# A nanobody against a copper-binding protein from Limnobacter

The surface this binder covers is a patch of strands and neighbouring loops on a copper-binding protein from Limnobacter. Lysines, threonines and an asparagine give it a polar character, while methionines and prolines supply nonpolar surface. The binder is a nanobody of 115 residues, with three variable loops, CDR1 to CDR3, on a supporting framework. All structures and binding effects described here are computed, and none is a laboratory measurement.

The target sequence: MKLTTLTKPLLVASFLGLSAIAHAADPNAEVVQGEVKNVLADQGKVTLKHGLIKSMKMPPMTMNYKVKDPAMLKGLQKGDHVEFQLDSDMVIEDIHKK

The starting design: QVQLQESGGGLVQPGGSLRLSCAASGSISGIDNMGWYRQPPGKQREWVATILDDGTIYYADSVKGRFAISRDNAKNTVYLQMNDLKPEDTAVYYCNADDDFGQSWGQGTQVTVSS

The predicted pose of the binder on its target:
């Protein structure tokens, strides 16, 4: 009686290496200039002062924005000048320090 | 905290005028921008006008040429002069102020444009 051992190796995909890869920005999304007023890392948010966002009909304002990936907040601090892009749900899909 | 109090709403006929006021109090030293939003019946709140601390002014297209925002920094008060009012201007009007922590809002004042 020969029993064949069930060998299904469960591949655990490492997300850590893939999460370090920069997200591809939507090339058609408006790039907005802003200043970091606060970083709310525990909430995955950043407070940005920015000018008019024409594509979204948003006036100049200071607002708390959720980021798509909390890793985007690394290295940001109050007073930083940034460029950022919002998706249609007003979530930051790309942000970088100038 | 910033506290905002609107006044000057009411009932007006089409073509009429109203002047809204909003006084800011409390932790006002950090205020950058002040402005007005409105919420029409059954609709989402929409932007109307913004005035920056340097006096730069922005308007939504729907009110440009009819509404005028102004600011008295000594009184920490923002005003909205609304001329040539139309039924579609009927809304609750909210004052707002921006600081380093985001936006603060007033309680709102009703504007009703009806014959």
């Amino acid at each position: 009686m020969k029993l064949t051992t069930l060998t299904k190796p469960l591949l655990v995909a490492s997300f850590l290496g893939l999460s370090a890869i920069a997200h591809a920005a939507d090339p058609n999304a408006e790039v907005v200039q802003g200043e970091v007023k606060n970083v709310l890392a525990d909430q995955g948010k950043v407070t940005l002062k920015h000018g008019l966002i024409k594509s979204m009909k948003m006036p100049p304002m200071t607002m708390n924005y959720k980021v798509k990936d909390p890793a985007m907040l690394k290295g940001l601090q109050k007073g930083d000048h940034v460029e950022f892009q919002l998706d249609s749900d007003m979530v930051i899909e790309d942000i970088h320090k100038k | 905290q910033v506290q905002l109090q609107e006044s000057g709403g009411g009932l007006v006929q089409p073509g009429g005028s109203l002047r809204l006021s909003c006084a800011a109090s409390g932790s006002i030293s950090g205020i950058d921008n002040m402005g007005w939003y409105r919420q029409p019946p059954g609709k989402q709140r929409e932007w109307v006008a913004t005035i920056l601390d340097d006096g730069t002014i922005y308007y939504a297209d729907s009110v440009k040429g009819r509404f005028a925002i102004s600011r008295d920094n000594a009184k920490n008060t923002v005003y909205l002069q609304m001329n040539d009012l139309k039924p579609e201007d009927t809304a609750v009007y909210y004052c707002n102020a921006d600081d380093d922590f985001g936006q603060s809002w007033g309680q709102g004042t009703q504007v009703t444009v009806s014959s």

Residues are numbered sequentially along each chain, without an antibody numbering scheme. At the start, the binder's framework residue W47 rests against the target's P59. Each round makes one or more replacements in the running best, the most favorably predicted design up to that point, and compares the variant with it.

## CDR3 and the target's strands

Where does D99T, in CDR3, stand relative to the starting design in predicted binding? It comes out ahead and becomes the running best. The aspartate has no steady contact with the target, and the threonine only grazes the target's T62. However, the binder shifts, bringing its L52 against the target's P60 and its D98 against the target's T62. The gain may owe more to this repositioning than to the threonine's own contact.

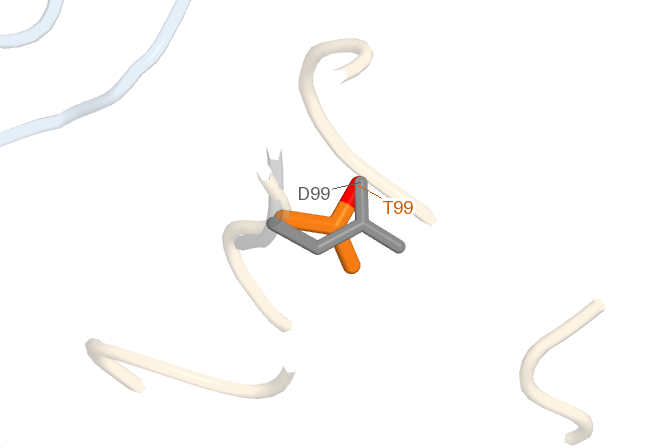
Close-up of D99T, with the old side chain gray and the new one orange; target residues are blue in these close-ups, but none is near enough to appear here. Only one of the repeated predictions is pictured each time, with dashes for its possible hydrogen bonds; only those that persist from model to model count as bonds in the text.

Is the D98F variant, changed one position earlier in CDR3, predicted to bind more tightly than the running best? No, it is predicted to bind far more weakly. The aspartate lies against the target's M61 and T62 and forms a hydrogen bond with the backbone of T62. With phenylalanine, the binder cannot be placed reliably. The ring cannot make that bond and may be too bulky for the space.

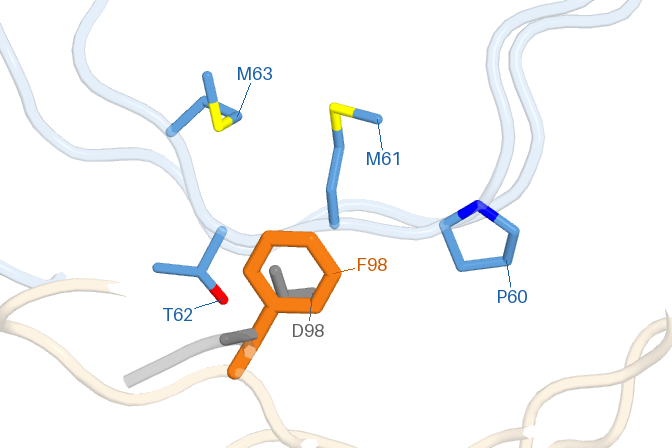
Close-up of D98F beside the target's P60, M61, T62 and M63.

Is G102R, further along CDR3, expected to increase affinity? No, a decrease is expected. The glycine just brushes the target's T47 and T62, and the arginine variant has no dependable placement. A long, positive side chain may be unwelcome on a lysine-bearing surface, or the loop may need glycine's flexibility.

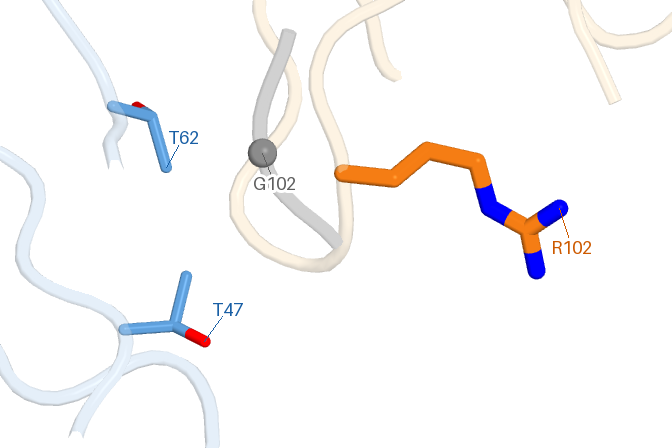
Close-up of G102R laid onto the earlier design's pose, with the target's T47 and T62.

How does F101L, also in CDR3, compare with the running best? Its predicted binding falls far behind. The phenylalanine only skims the target's N38, T47 and N64, yet leucine leaves the binder's position uncertain. Such faint contacts do not explain so large a loss.

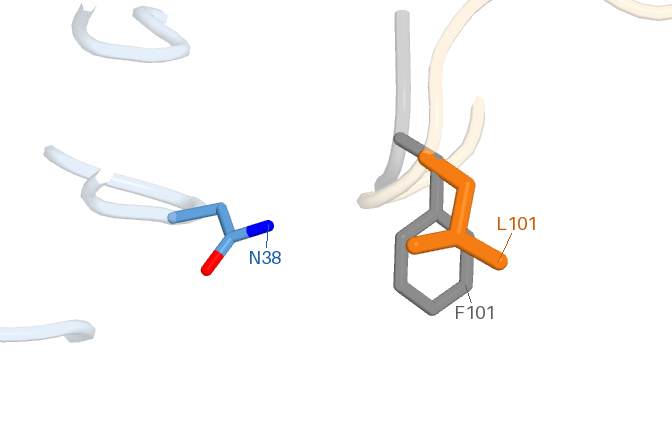
Close-up of F101L near the target's N38.

## CDR2, CDR1 and the middle of the patch

Does L52W, in CDR2, give tighter predicted binding? Yes, and the replacement is carried forward. The binder's leucine rests on the target's P60, whereas tryptophan lies against the target's K49, H50 and G51. Its broad ring plausibly covers more of the place where strand meets loop. Meanwhile, the binder's D32 trades a salt bridge with the target's K49 for one with K37, and gains close contact and a hydrogen bond with the target's T62.

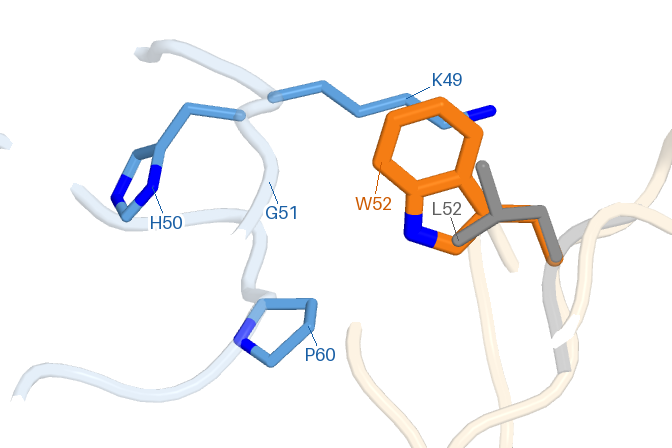
Close-up of L52W, with the old binder laid onto the new pose, beside the target's K49, H50, G51 and P60.

Is D32N+D98V, pairing replacements in CDR1 and CDR3, expected to raise affinity? Yes, an increase is expected, and both join the running best. At position 32, asparagine gives up the aspartate's salt bridge with the target's K37 and its contact with K49. It stays against the target's T62, now hydrogen bonding to that residue's backbone. At position 98, valine gives up the aspartate's contact and hydrogen bond with T62 and nestles against the target's M61 and M63, a natural match for a compact nonpolar group.

The binder's N33 also gains contact with the target's M61 and a hydrogen bond to the T62 backbone. The binder's W52 leaves the target's H50 and G51 for P60, and the binder's D53 loses a salt bridge with the target's K49. Backbone bonds and methionine contacts seem to outweigh the lost charge pairs, but neither replacement can be credited alone.

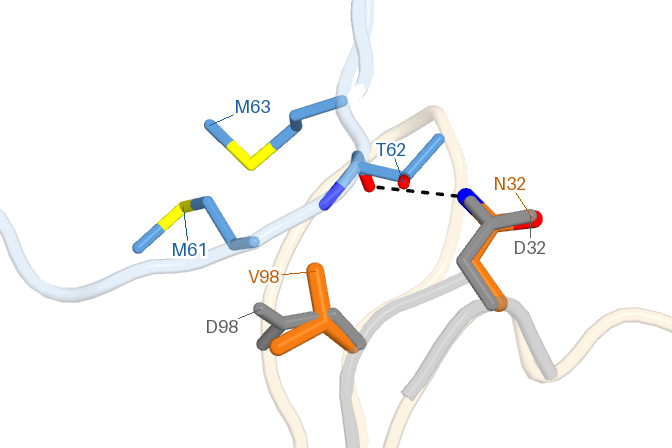
Close-up of D32N+D98V, with the old binder laid onto the new pose, beside the target's M61, T62 and M63.

Where does N33P+D54N, spanning CDR1 and CDR2, stand in predicted binding? It is far behind the running best, with no trustworthy arrangement of the complex. The binder's N33 contacts the target's M61 and bonds to the T62 backbone, but proline has no hydrogen bond donor and constrains the loop. The binder's D54 forms a salt bridge with the target's K49, which neutral asparagine cannot keep. Either change could be responsible.

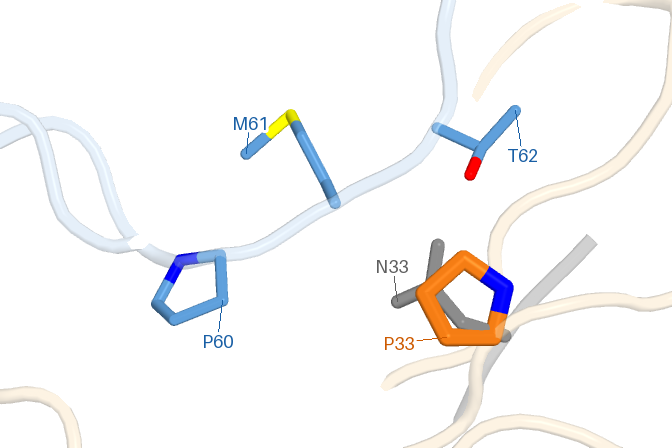
Close-up of N33P laid onto the earlier design's pose, with the target's P60, M61 and T62.

Is N32T+Y58F, again in CDR1 and CDR2, predicted to bind more tightly? No, the prediction is much weaker binding, and the binder's position becomes unclear. The binder's N32 bonds to the target's T62 backbone, which the shorter threonine may not reach. The binder's Y58 lies against the target's G51 and P60, and phenylalanine keeps its ring but drops its hydroxyl. This round cannot separate the two effects.

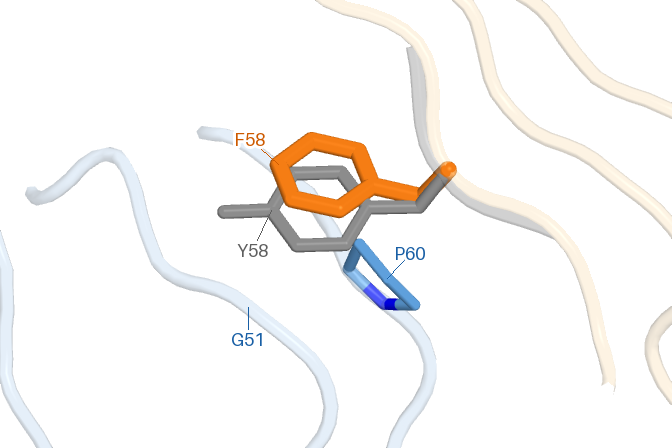
Close-up of Y58F laid onto the earlier design's pose, with the target's G51 and P60.

## Around the target's N64 and K49

Is F101N, in CDR3, expected to increase affinity? Yes, and this variant becomes the running best. Where phenylalanine only brushes the target's N64, asparagine forms a hydrogen bond with it. Amides can both donate and accept such bonds, so they pair well. Given the earlier result with leucine, the likely lesson is that this position benefits from a polar partner, and that shrinking the side chain is not enough.

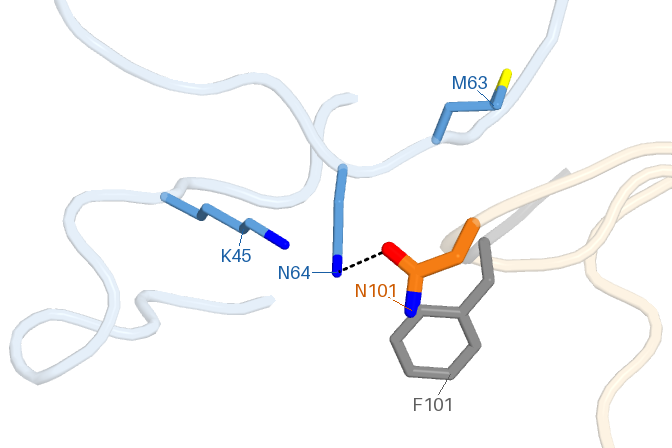
Close-up of F101N beside the target's K45, M63 and N64.

Where does D100E, its neighbour in CDR3, stand against the running best? It is behind in predicted binding. The aspartate sits against the target's N64, and their backbones share a hydrogen bond. Glutamate retains a hydrogen bond from its backbone to N64 but loses the close fit. The binder's V98 also leaves the target's M61 and M63, and the binder's N101 loses its bond to N64. A new bond from the binder's T50 to the target's P60 backbone does not make up for this. With the charge unchanged, the extra length probably unsettles the loop.

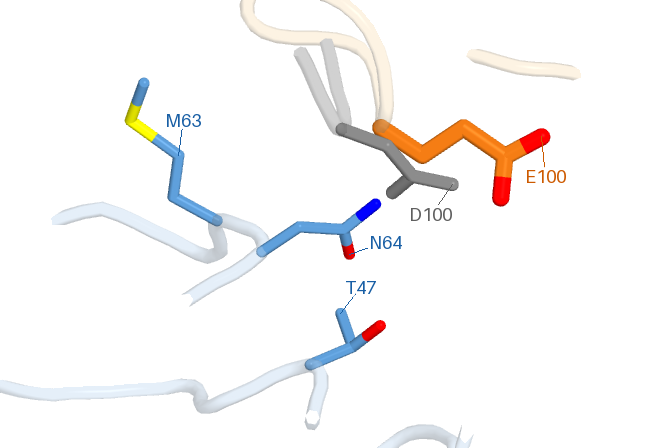
Close-up of D100E with the target's T47, M63 and N64.

Does T56V, in CDR2, tighten predicted binding? No, it weakens it greatly. The threonine rests against the target's K49 and hydrogen bonds to it. Valine has nearly the same shape, with a methyl in place of the hydroxyl, yet it holds no steady contact and the binder shifts. This points to the hydroxyl as the important feature.

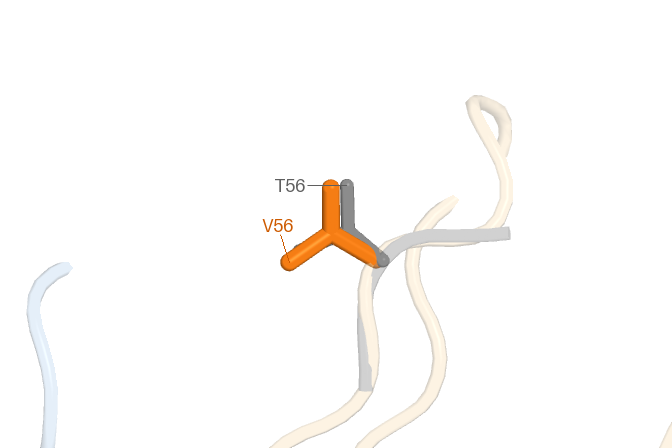
Close-up of T56V, with the old binder laid onto the new pose and no target residue near enough to be drawn.

Is D100T, back in CDR3, expected to improve affinity? No, a large decrease is expected. Threonine keeps only a glancing contact with the target's N64, losing the aspartate's close fit and the bond between backbones. The binder's N101 again loses its bond to N64. Since glutamate also falls short, both the shape and the charge of aspartate may help hold this loop in place.

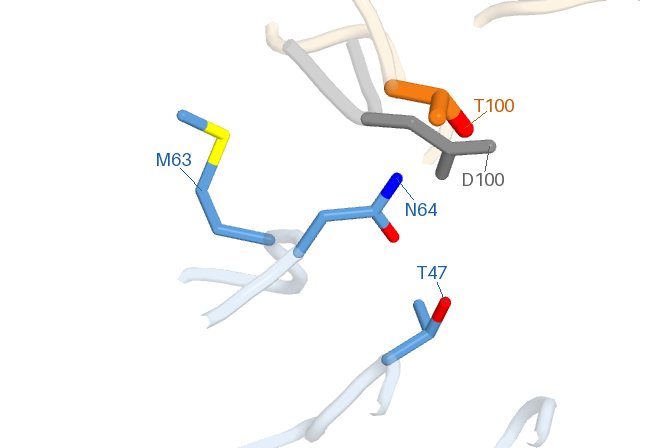
Close-up of D100T with the target's T47, M63 and N64.

## Along the target from P60 to N64

Where does N32T, in CDR1, stand when made alone? It is predicted to bind far less well than the running best. The asparagine touches the target's T62 and bonds to its backbone, while the threonine variant cannot be positioned with confidence. Aspartate and asparagine, which have similar shapes, both reach T62, so threonine may be too short or awkwardly branched. This replacement could account for the earlier N32T+Y58F result, leaving the effect of Y58F unknown.

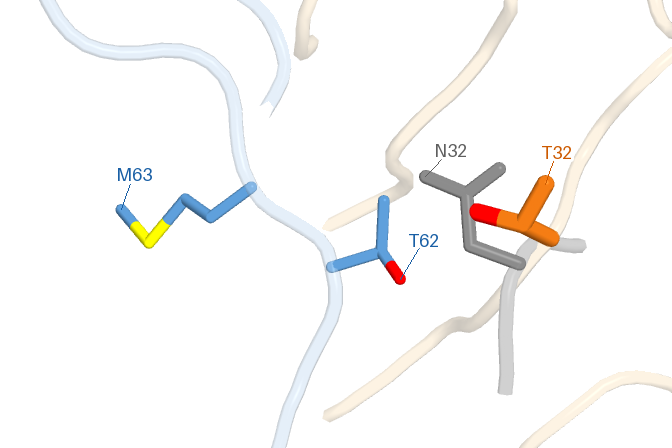
Close-up of N32T beside the target's T62 and M63.

Is the T99Q variant, changed in CDR3, predicted to bind more tightly? No, predicted binding is essentially unchanged, and threonine stays. Both side chains merely graze the target's T62 and M63. Their similar performance suggests that the earlier gain here comes from removing aspartate more than from anything particular to threonine.

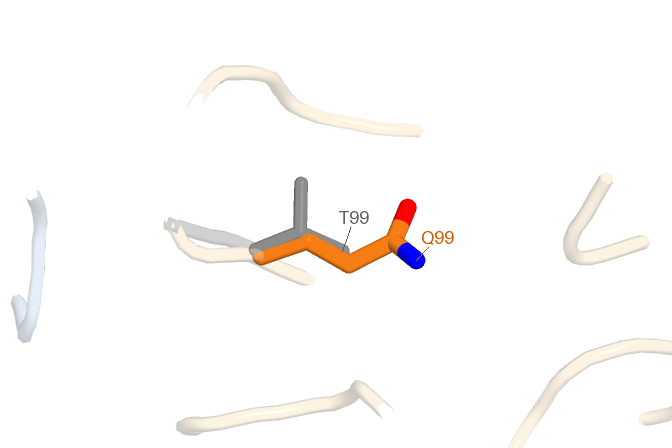
Close-up of T99Q, with no target residue near enough to be drawn.

Is Y58G, in CDR2, expected to raise affinity? No, a steep drop is expected. The tyrosine covers the target's G51 and P60, and glycine leaves the binder without a reliable placement. Aromatic rings fit well against proline and the exposed backbone of glycine, so removing this one probably takes away an important support.

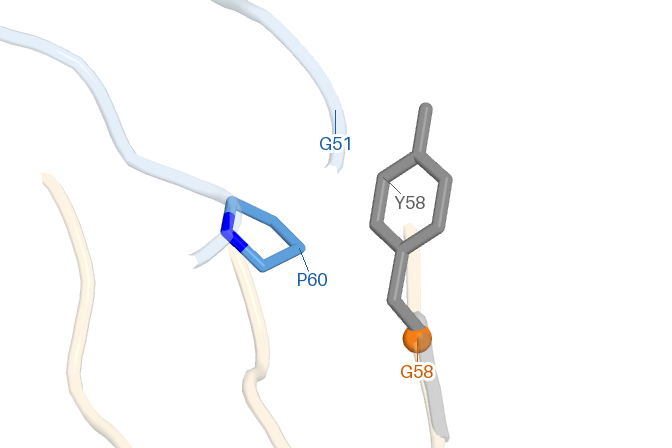
Close-up of Y58G laid onto the earlier design's pose, with the target's G51 and P60.

How does V98N+D100E, a pair within CDR3, compare with the running best? It falls far behind in predicted binding. Valine contacts the target's M61 and M63, whereas asparagine lies against M63 and N64 and hydrogen bonds to N64, including its backbone. The glutamate at position 100 only skims the target's K45 and N64, without the aspartate's backbone bond.

As the binder shifts, its N32 loses the bond to the target's T62, its N33 leaves the target's M61, and its N101 loses the bond to the target's N64. D100E alone costs less, so V98N appears to add harm in this pairing despite its new hydrogen bonds.

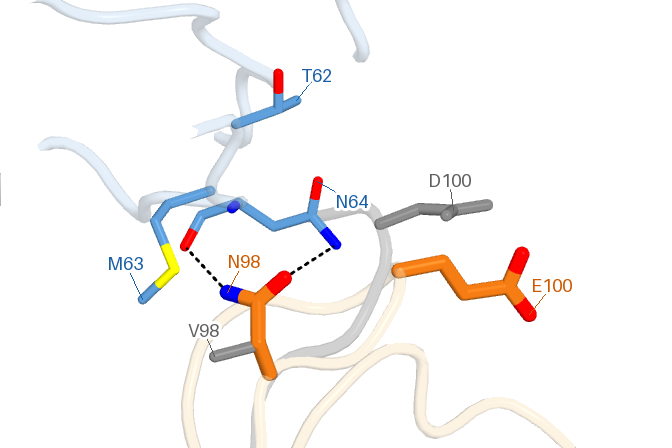
Close-up of V98N+D100E, with the old binder laid onto the new pose, beside the target's T62, M63 and N64.

Does Y58P, in CDR2, give tighter predicted binding? No, it gives far weaker predicted binding. The tyrosine's contacts with the target's G51 and P60 give way to a complex with no dependable arrangement. Proline may distort the backbone, but the similar result with glycine suggests that losing the aromatic side chain is damaging in itself.

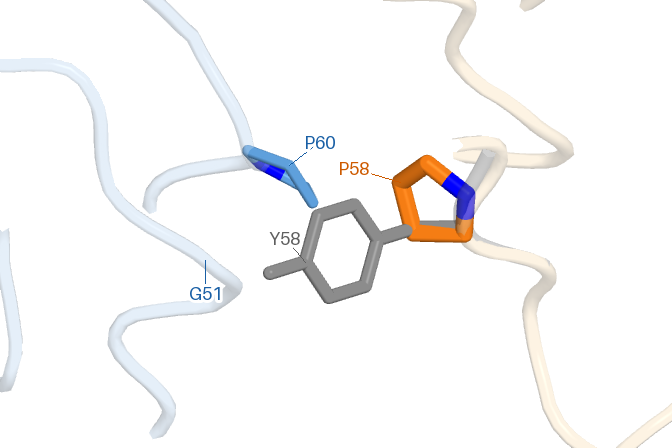
Close-up of Y58P laid onto the earlier design's pose, with the target's G51 and P60.

## What this surface wants from a binder

The best design overall carries D32N+L52W+D98V+D99T+F101N. It is predicted to bind far better than the starting design, and its interface is modelled with confidence.

The final sequence: QVQLQESGGGLVQPGGSLRLSCAASGSISGINNMGWYRQPPGKQREWVATIWDDGTIYYADSVKGRFAISRDNAKNTVYLQMNDLKPEDTAVYYCNAVTDNGQSWGQGTQVTVSS

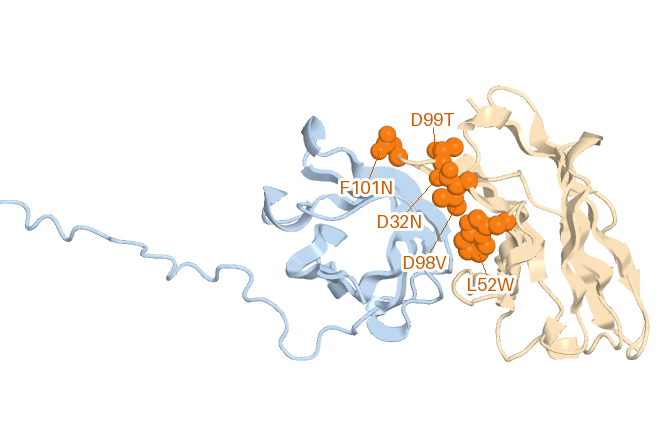
The whole final complex, with the target pale blue, the binder pale orange and the side chains that differ from the start shown as orange spheres.

The predictions favor aromatic cover over the target's loops. The binder's Y58 lies on the target's G51 and P60, while its W52 spans the target's K49, P60 and M61 and hydrogen bonds to T62. The binder's Y37, W47 and T50 complete the contacts around the target's L52, P59 and P60, though they are never varied. Beside this cover, the target's K49 takes polar partners: a hydroxyl from the binder's T56 and a negative charge from its D54.

Along the target's strand from M61 to N64, the predictions favor compact side chains matched to each residue. Asparagines at binder positions 32 and 33 bond to the T62 backbone, and valine at 98 meets the two methionines. Aspartate at 100 and asparagine at 101 hold N64. Position 99 accepts either neutral polar residue tried.

The predictions argue against aspartate at binder position 99, a bulky ring at 98, arginine at 102 and leucine at 101. They also disfavor removing the ring at 58 or the hydroxyl at 56. Even conservative replacements, such as threonine at 32 or glutamate at 100, are best avoided where a hydrogen bond network seems to depend on exact reach.